# Mutating a minibinder against a Spirochaetales phosphoesterase

The target was a phosphoesterase from a Spirochaetales bacterium, or possibly one domain of it.

Target sequence: MGKYLIFSDLHGERRALELLLEQIDLLEIDLFVCAGDVGMERVSDLLAPLPLLLVRGNCDFHRPAPPRYATATFEGRTLFVTHGHIVRSWEEAPHPLTTEDLFISGHTHVASLTHPSGGPICLNPGSLSSPRDYSPPSYALLSRGKIVIKSLLDGSLLAQIELTELSPL

Starting binder sequence: MLTEEERKKLKNAFELFKRAYLVREKEYKKEGKKFDPKAFLEEFIEKKDEYLPGIEEKYIALLTRQLIAFIKAVRRR

Here is the predicted structure of the unmutated complex.
Amino acid sequence: MGKYLIFSDLHGERRALELLLEQIDLLEIDLFVCAGDVGMERVSDLLAPLPLLLVRGNCDFHRPAPPRYATATFEGRTLFVTHGHIVRSWEEAPHPLTTEDLFISGHTHVASLTHPSGGPICLNPGSLSSPRDYSPPSYALLSRGKIVIKSLLDGSLLAQIELTELSPL
Amino acid sequence: MLTEEERKKLKNAFELFKRAYLVREKEYKKEGKKFDPKAFLEEFIEKKDEYLPGIEEKYIALLTRQLIAFIKAVRRR
Repeated sequence: MGKYLIFSDLHGERRALELLLEQIDLLEIDLFVCAGDVGMERVSDLLAPLPLLLVRGNCDFHRPAPPRYATATFEGRTLFVTHGHIVRSWEEAPHPLTTEDLFISGHTHVASLTHPSGGPICLNPGSLSSPRDYSPPSYALLSRGKIVIKSLLDGSLLAQIELTELSPL
Repeated sequence: MLTEEERKKLKNAFELFKRAYLVREKEYKKEGKKFDPKAFLEEFIEKKDEYLPGIEEKYIALLTRQLIAFIKAVRRR
């Protein structure tokens, strides 16, 4: 199974997306996930033939409107994806998430990767174009055995969580 | 989505291209000939059914994008 590439808060900065695509081994990517505020139309055309799961951010006004949240599955884990301006934390999600699942959000432009006690893994990939708090522009990769956040500028590792392989039920 | 077998075939084709490209470029340089990367790429893709039987055209296009990126990276050296 390939990787999921997770980004957010592009805010129409097409060049930032192009820089990402130049440094990524696209043959390894099964799915792009954008946690909202993509800020431009037809972003899926730039990613084709690779699929895009896109949720609506507070600054997204293009049509047709993306859904407010979405789910995907990666190796038995549920990924709940929302921008974070309406569903602000994993406790507010419309269905329960286990400690093995992922809550993926954006909105803050601050990369974060945590695993709260009793909750899912909480991932914010940061902003691909407009980071805050002196961090570089960033994105995340979900792969077998780990989640990482990387700098767009030089590919350096900003955060990592190791994943335990899930047992089939 | 790509199957693991399809992904392996695409990655093997990419490695084959990189090796063949570098060899041909070096031979042309040694002989004082002008190497044409575009023609080399077109020749490689024209023979896709030999390396990539049964691979959908959309994934051939994805591979081609990666091959172009490789060419650009090598030419910047």

All structures and outcomes here were computed, so each verdict reflects a predicted interface and not a measured affinity.

Mutant 1. The starting binder, the first parent, was changed by p.Arg7Lys/p.Lys11Ser/p.Tyr59Met. What followed for predicted binding was severe impairment. In the parent's helix 1, Arg7 hydrogen-bonded to the backbone of target Leu27 and formed a salt bridge with target Asp30, while Lys11 paired with target Asp25 and Glu28. Tyr59, in helix 3, rested on target Pro49. The mutant could not be placed reliably on the target. Serine is short and uncharged, and lysine has fewer hydrogen-bond donors than arginine, so a weaker hold on this acidic patch was a plausible cause.

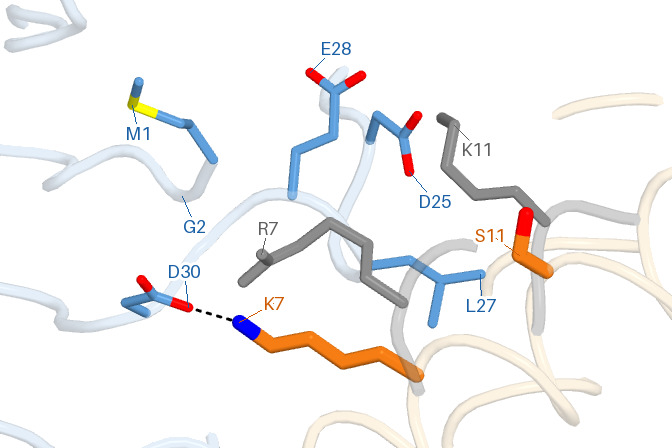
The p.Arg7Lys/p.Lys11Ser sites near target Asp25, Leu27, Glu28 and Asp30, with old side chains gray, new ones orange and target residues blue. Dashes in these pictures mark polar contacts in a single prediction; the text goes by what most predictions agree on, which may be fewer bonds.

Mutant 2. Swapped into the parent, p.Leu2Phe/p.Arg65Phe impaired predicted binding. Leu2, in the binder's N-terminal loop, had no stable contact, whereas Phe2 reached target Leu26 and Pro51. Arg65, in helix 3, had lain against target Leu26 and hydrogen-bonded to the backbone of target Ala48. Phe65 instead met target Glu18, Leu21, Glu22 and Leu46. The binder shifted, gaining backbone hydrogen bonds through its Gln66 but losing the bridge from its Lys11 to target Glu28. The new contacts apparently did not repay the displacement, and the starting design remained the parent.

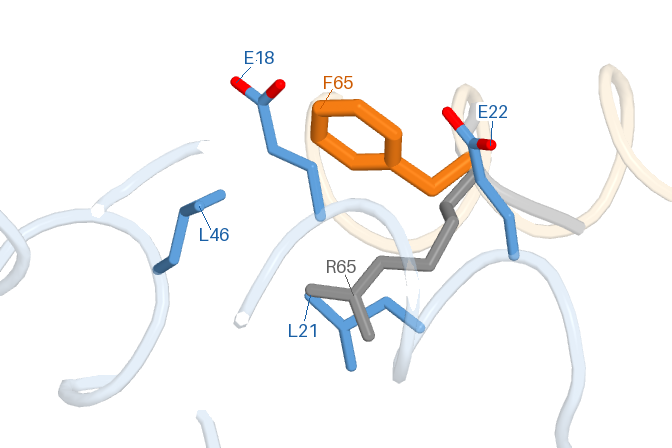
The p.Arg65Phe site with target Glu18, Leu21, Glu22 and Leu46, the parent superimposed on the mutant's pose.

Mutant 3. In the predictions, p.Glu4Thr/p.Phe14Arg/p.Gln66Thr appeared to boost binding. In helix 1, Thr4 kept the hydrogen bond that Glu4 had made to the backbone of target Met1. Arg14 lay against target Leu27, as Phe14 had, and added a salt bridge to target Asp25. In helix 3, Thr66 touched target Leu27 where Gln66 had touched target Leu26. Arginine can offer its hydrocarbon stem to a leucine and its charged tip to an aspartate, which may explain the gain, although no mutation was tested alone. All three were carried forward in the new parent.

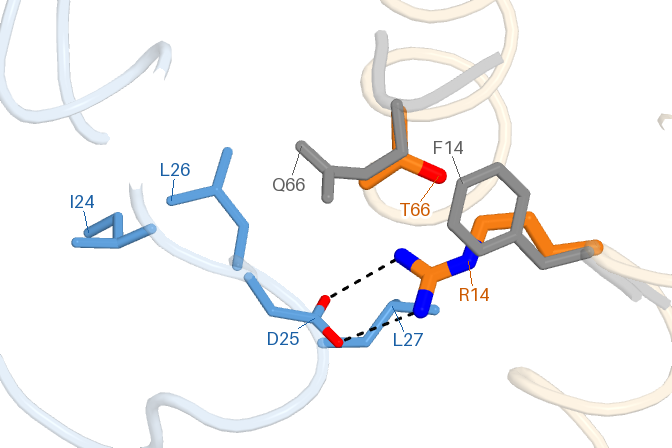
The p.Phe14Arg/p.Gln66Thr sites with target Ile24, Asp25, Leu26 and Leu27.

Mutant 4. The parent was altered by p.Leu10Tyr/p.Lys11Phe/p.Leu63Val. The predicted consequence was a large loss of binding. Binder Leu10 had sat against target Leu27, which Leu63 of helix 3 only grazed, and binder Lys11 had paired with target Glu28. No dependable complex emerged. Adjacent aromatic rings may have crowded target Leu27, and phenylalanine could not replace the salt bridge.

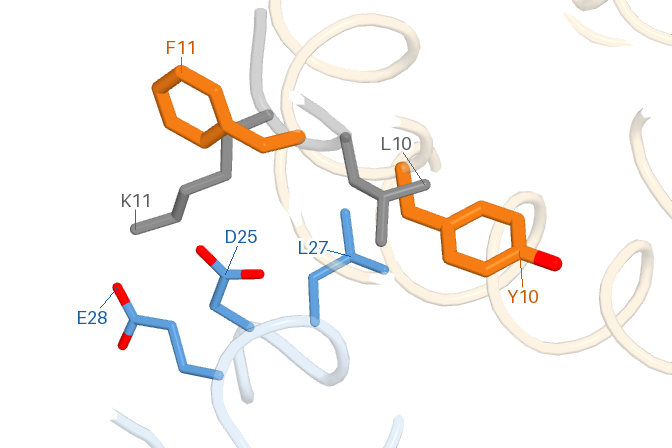
The p.Leu10Tyr/p.Lys11Phe sites near target Asp25, Leu27 and Glu28.

Mutant 5. Introducing p.Arg7Asn/p.Lys11Arg/p.Leu62Arg greatly impaired modelled binding. Leu62, in helix 3, had nestled among target Leu26, Leu27, Pro49 and Leu50, while binder Arg7 and Lys11 had engaged target Asp30 and Glu28. The mutant adopted a different pose, in which none of the new residues held a lasting contact. A charge in that hydrophobic patch and a short, neutral residue at binder position 7 were both likely liabilities. Keeping a positive charge at binder position 11 did not rescue the design.

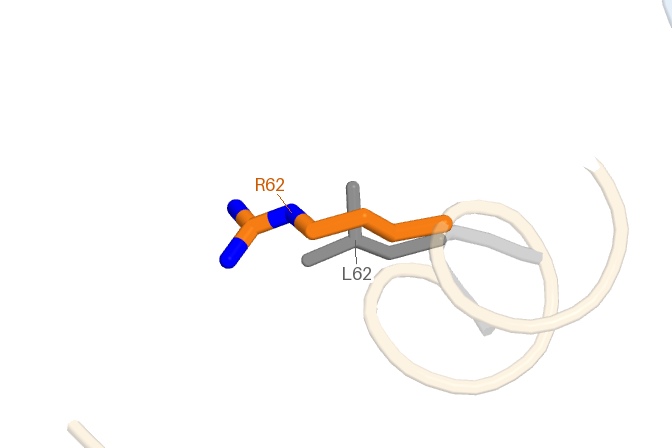
The p.Leu62Arg site, with the parent superimposed on the mutant's pose and no target residue near enough to draw.

Mutant 6. By the calculations, p.Arg65Phe/p.Ala69Val appeared to strengthen binding. Binder Arg65 had hydrogen-bonded to the backbone of target Leu46 and Ala48. Phe65 gave up those bonds and settled against target Leu26, Leu47 and Pro49. One helical turn along, Ala69 had made no persistent contact, but the larger Val69 reached target Leu21, Glu22 and Leu26. Binder Lys11 also regained its bridge to target Asp25. The pair probably covered the leucine-rich surface better. Since Phe65 had also been present in mutant 2, its value seemed to depend on the accompanying mutation. This mutant became the parent.

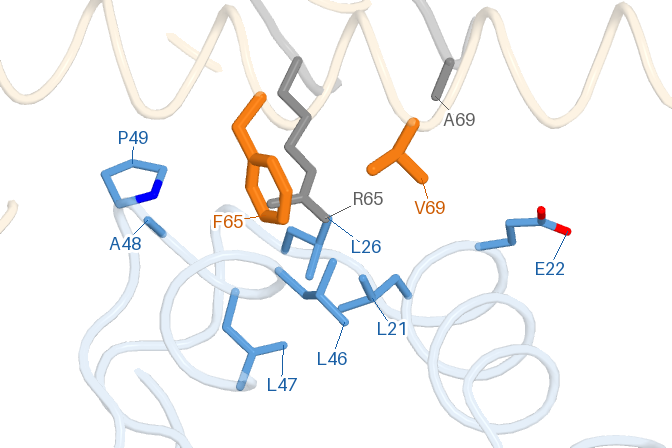
The p.Arg65Phe/p.Ala69Val sites with target Leu21, Glu22, Leu26, Leu46, Leu47, Ala48 and Pro49.

Mutant 7. The new parent was changed by p.Arg7Met/p.Leu62Phe. What followed was a steep fall in predicted binding. Binder Met7 still touched target Leu27 but lacked arginine's backbone hydrogen bond and its bridge to target Asp30. Binder Phe62 kept leucine's partners and added target Leu26. However, the binder moved, and its Lys11 lost target Asp25 and Glu28. Extra hydrophobic contact apparently could not offset the disrupted charge pairing.

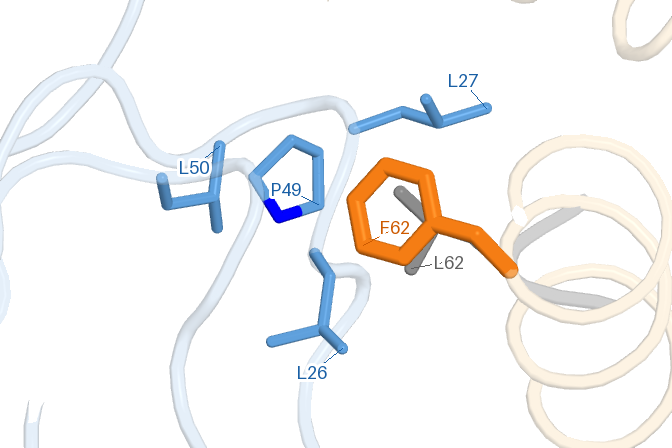
The p.Leu62Phe site with target Leu26, Leu27, Pro49 and Leu50, the parent superimposed on the mutant's pose.

Mutant 8. Placed in the parent, p.Met1Trp/p.Phe65Met/p.Arg76Met sharply reduced predicted binding. Binder Met1 had only brushed target Asp30, whereas Trp1 spread over it and target Pro49, Leu50 and Pro51. Binder Met65 retained only target Leu26, and binder Val69 lost target Leu21 and Leu26. Near the end of helix 3, Arg76 had bridged to target Glu22, despite lying beside the like-charged target Arg15, and Met76 held no contact. Gains at the N-terminus seemingly did not compensate for a looser helix 3.

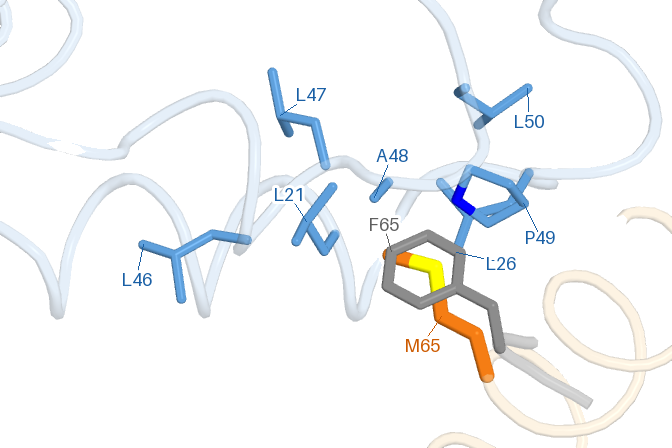
The p.Phe65Met site with target Leu21, Leu26 and Leu46 through Leu50.

Mutant 9. In the models, p.Leu62Trp/p.Thr66Lys/p.Ala73Tyr appeared to compromise binding severely. All three sites lay on the face of helix 3 turned toward the target: Leu62 met target Leu27, Pro49 and Leu50, Thr66 met target Leu26 and Leu27, and Ala73 met target Glu22. The mutant had no trustworthy placement. Every replacement was larger, and lysine brought a charge toward the target's leucines, so the helix may have been unable to seat.

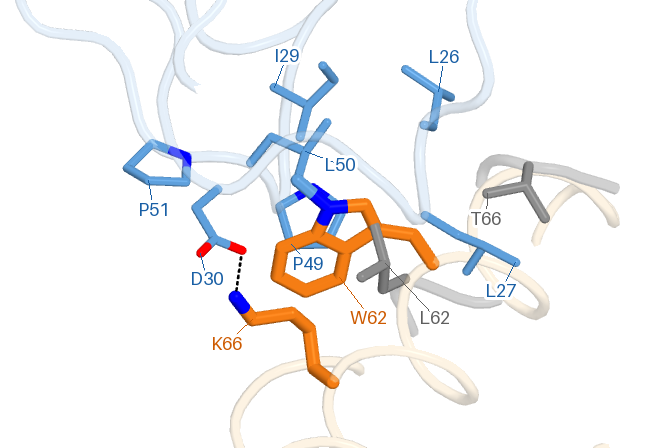
The p.Leu62Trp/p.Thr66Lys sites near target Leu26, Leu27, Asp30, Pro49 and Leu50.

Mutant 10. The binder received p.Arg14Asn/p.Leu62Lys/p.Arg76His. The computed result was a large impairment of binding. Binder Asn14 kept target Leu27 but lost the bridge to target Asp25. Binder His76 lost the bridge to target Glu22, which binder Arg77 took up. Binder Lys62 left target Pro49, hydrogen-bonded to the backbone of target Ile29 and paired with target Asp30, while binder Arg7 lost Asp30 and its own backbone bond. The lysine may therefore have displaced an existing partner, a reminder that a new salt bridge need not be a net gain.

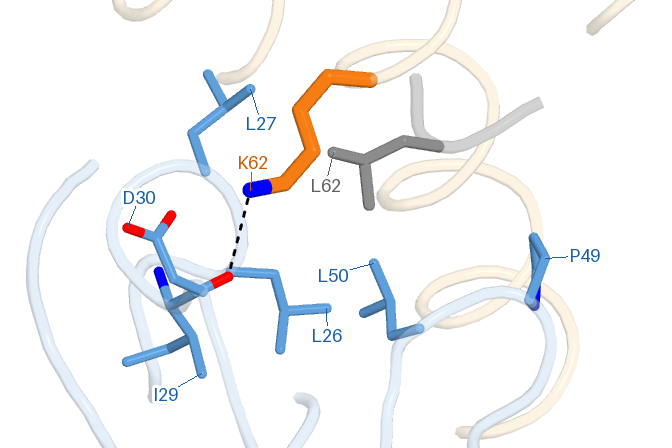
The p.Leu62Lys site with target Leu26, Leu27, Ile29, Asp30, Pro49 and Leu50.

Mutant 11. Swapped into the parent, p.Lys11Trp/p.Arg76Asp greatly weakened predicted binding. Binder Lys11 had paired with target Asp25 and Glu28, and binder Arg76 with target Glu22. The mutant's position on the target was uncertain. Aspartate might have suited the nearby target Arg15, but it would also repel Glu22, and tryptophan offered no charge to the acidic patch.

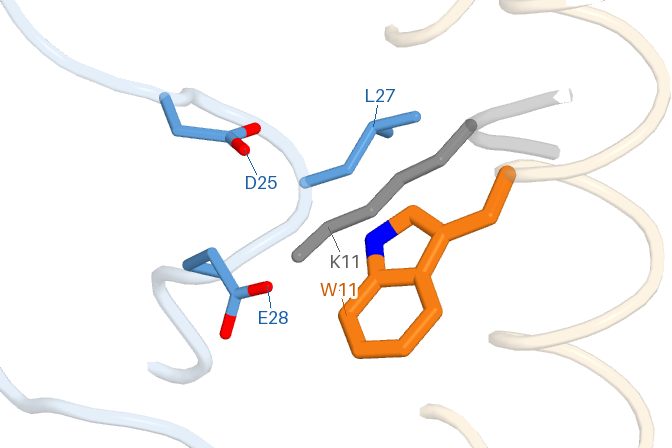
The p.Lys11Trp site near target Asp25, Leu27 and Glu28.

Mutant 12. According to the predictions, p.Leu2Gln/p.Val69Phe appeared to compromise binding badly. Binder position 2 was marginal both before and after, grazing target Leu27 as leucine and target Asp30 as glutamine. Binder Phe69 kept target Leu21 and Glu22 but lost target Leu26. Binder Leu62 also parted from target Pro49 and Leu50, and binder Lys11 from target Asp25. A ring may have been too bulky where valine fitted, disturbing contacts further along helix 3.

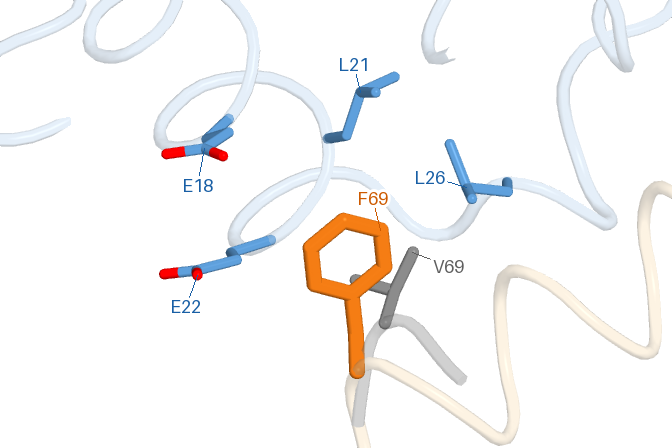
The p.Val69Phe site with target Glu18, Leu21, Glu22 and Leu26.

Mutant 13. The parent was changed by p.Arg14Phe/p.Lys29Glu. What followed for modelled binding was a large decline. The restored binder Phe14 touched target Leu27 but could not bridge to target Asp25, and binder Leu62 lost target Pro49 and Leu50. Binder position 29, in helix 1, made no regular contact as either residue. This pointed to the importance of Arg14, although the charge reversal could have acted on the binder's fold or its attraction to an acidic surface.

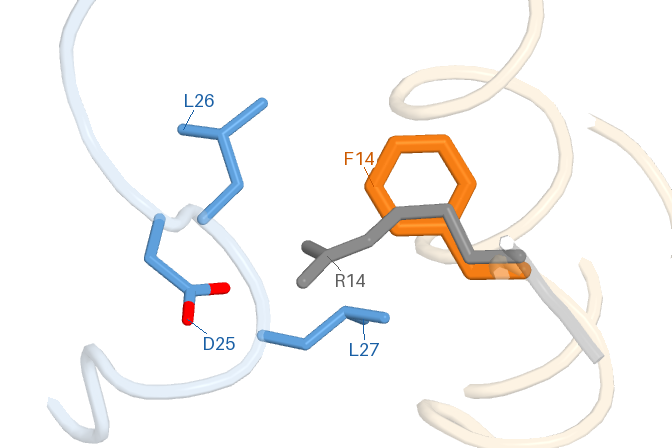
The p.Arg14Phe site with target Asp25, Leu26 and Leu27.

Mutant 14. Introducing p.Lys11Asp/p.Phe65Tyr/p.Ala73Val heavily impaired predicted binding. No credible complex was obtained, so only the old contacts could guide interpretation. Binder Asp11 would have faced target Asp25 and Glu28 with a like charge, the most obvious problem. Binder Tyr65 also brought a hydroxyl toward target Leu26, Leu47 and Pro49, and binder Val73 added bulk beside target Glu22.

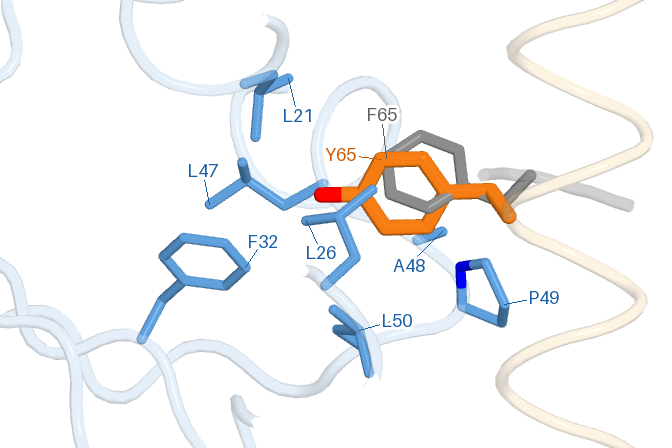
The p.Phe65Tyr site near target Leu21, Leu26, Phe32, Leu47 and Pro49.

Mutant 15. In the calculations, p.Lys11Phe/p.Ala73Tyr/p.Arg76Trp appeared to be very damaging to binding. Binder Phe11 merely skimmed target Leu27, with none of lysine's charge pairing. Binder Tyr73 and Trp76 made no lasting contact, whereas alanine and arginine had both reached target Glu22. Binder Phe65 also lost target Leu47 and Pro49. Aromatic rings seemed poor partners for these charged parts of the target.

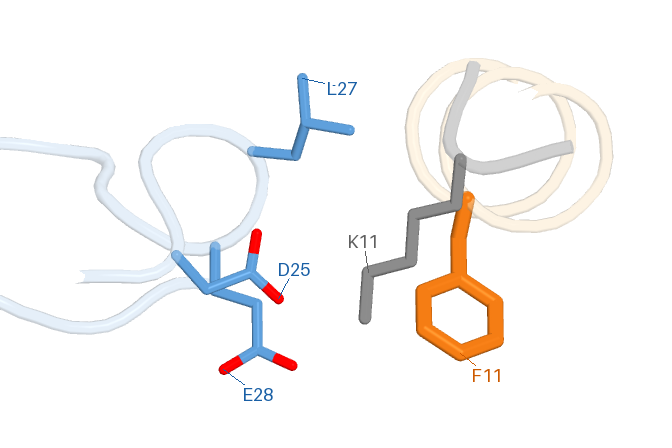
The p.Lys11Phe site with target Asp25, Leu27 and Glu28.

Mutant 16. The binder was altered by p.Ala61Leu/p.Thr66Trp. The expected effect on binding was severe impairment. In helix 3, Ala61 had been at the fringe of target Pro49, and Thr66 had fitted against target Leu26 and Leu27. The mutant could not be docked with confidence. As in mutant 9, a larger residue at binder position 66 may have lacked room, though Leu61 could have contributed.

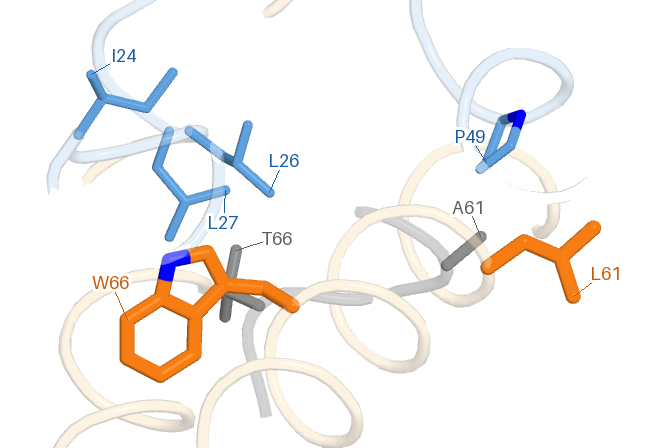
The p.Ala61Leu/p.Thr66Trp sites near target Ile24, Leu26, Leu27 and Pro49.

Mutant 17. Placed in the parent, p.Leu2Phe/p.Phe65Trp/p.Arg76Asn strongly reduced predicted binding. Binder Phe2 leaned on target Leu27, which Leu2 had only grazed, and its backbone hydrogen-bonded to target Asp30. Binder Trp65 kept target Leu26 and Pro49 and exchanged target Leu47 for Leu21 and Leu46. Binder Asn76 lost target Glu22, although binder Lys72 bridged to it instead. Elsewhere, binder Lys11 lost target Asp25 and binder Leu62 lost target Leu27. With gains and losses so mixed, the contacts did not clearly explain the size of the drop.

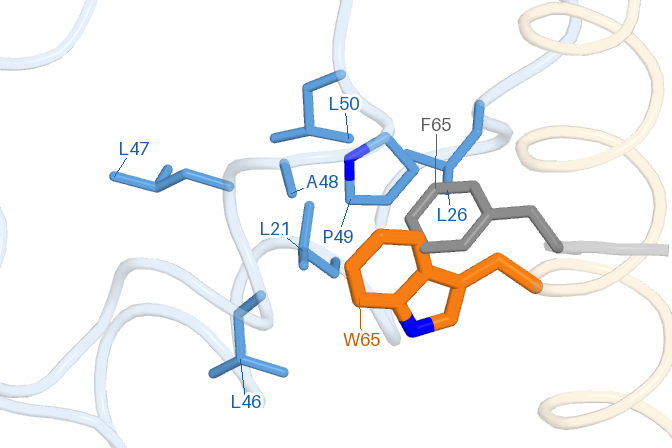
The p.Phe65Trp site with target Leu21, Leu26 and Leu46 through Leu50.

The best design overall was mutant 6, which carried p.Glu4Thr/p.Phe14Arg/p.Arg65Phe/p.Gln66Thr/p.Ala69Val relative to the start. Its interface was modelled with confidence, and its predicted binding was far better than that of the starting binder.

Final binder sequence: MLTTEERKKLKNARELFKRAYLVREKEYKKEGKKFDPKAFLEEFIEKKDEYLPGIEEKYIALLTFTLIVFIKAVRRR

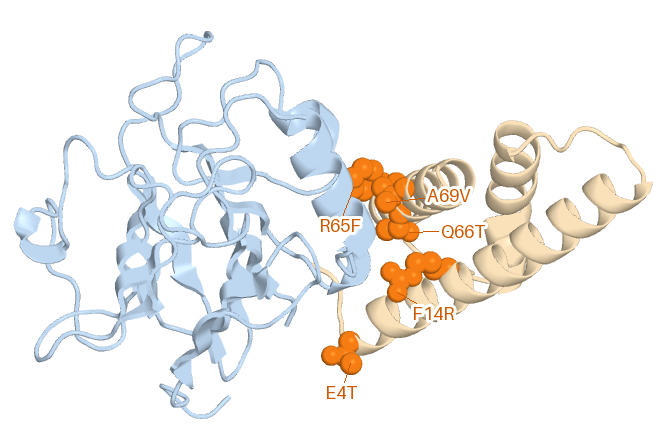
The whole final complex, with the target pale blue, the binder pale orange and side chains that differ from the start as orange spheres.

Because the mutations always came in groups, preferences at single positions remained inferences. On binder helix 1, the predictions favored long, positive side chains facing the target's acidic residues: Arg7 for Asp30 and the Leu27 backbone, Lys11 for Asp25 and Glu28, and Arg14 for Asp25. These residues, together with binder Leu10, also enclosed target Leu27.

On binder helix 3, the predictions favored uncharged side chains sized to the target's hydrophobic surface: Leu62 against Leu27, Pro49 and Leu50, Phe65 against Leu26, Leu47 and Pro49, a compact Thr66 against Leu26 and Leu27, and Val69 against Leu21 and Leu26. Further along, they favored a small Ala73 and a positive Arg76 beside target Glu22. They disfavored removing or reversing the positive charges, placing a charge at binder position 62 or 66, and enlarging binder position 62, 66, 69 or 73. Added aromatic contacts at the binder's N-terminus never made up for losses along the two helices.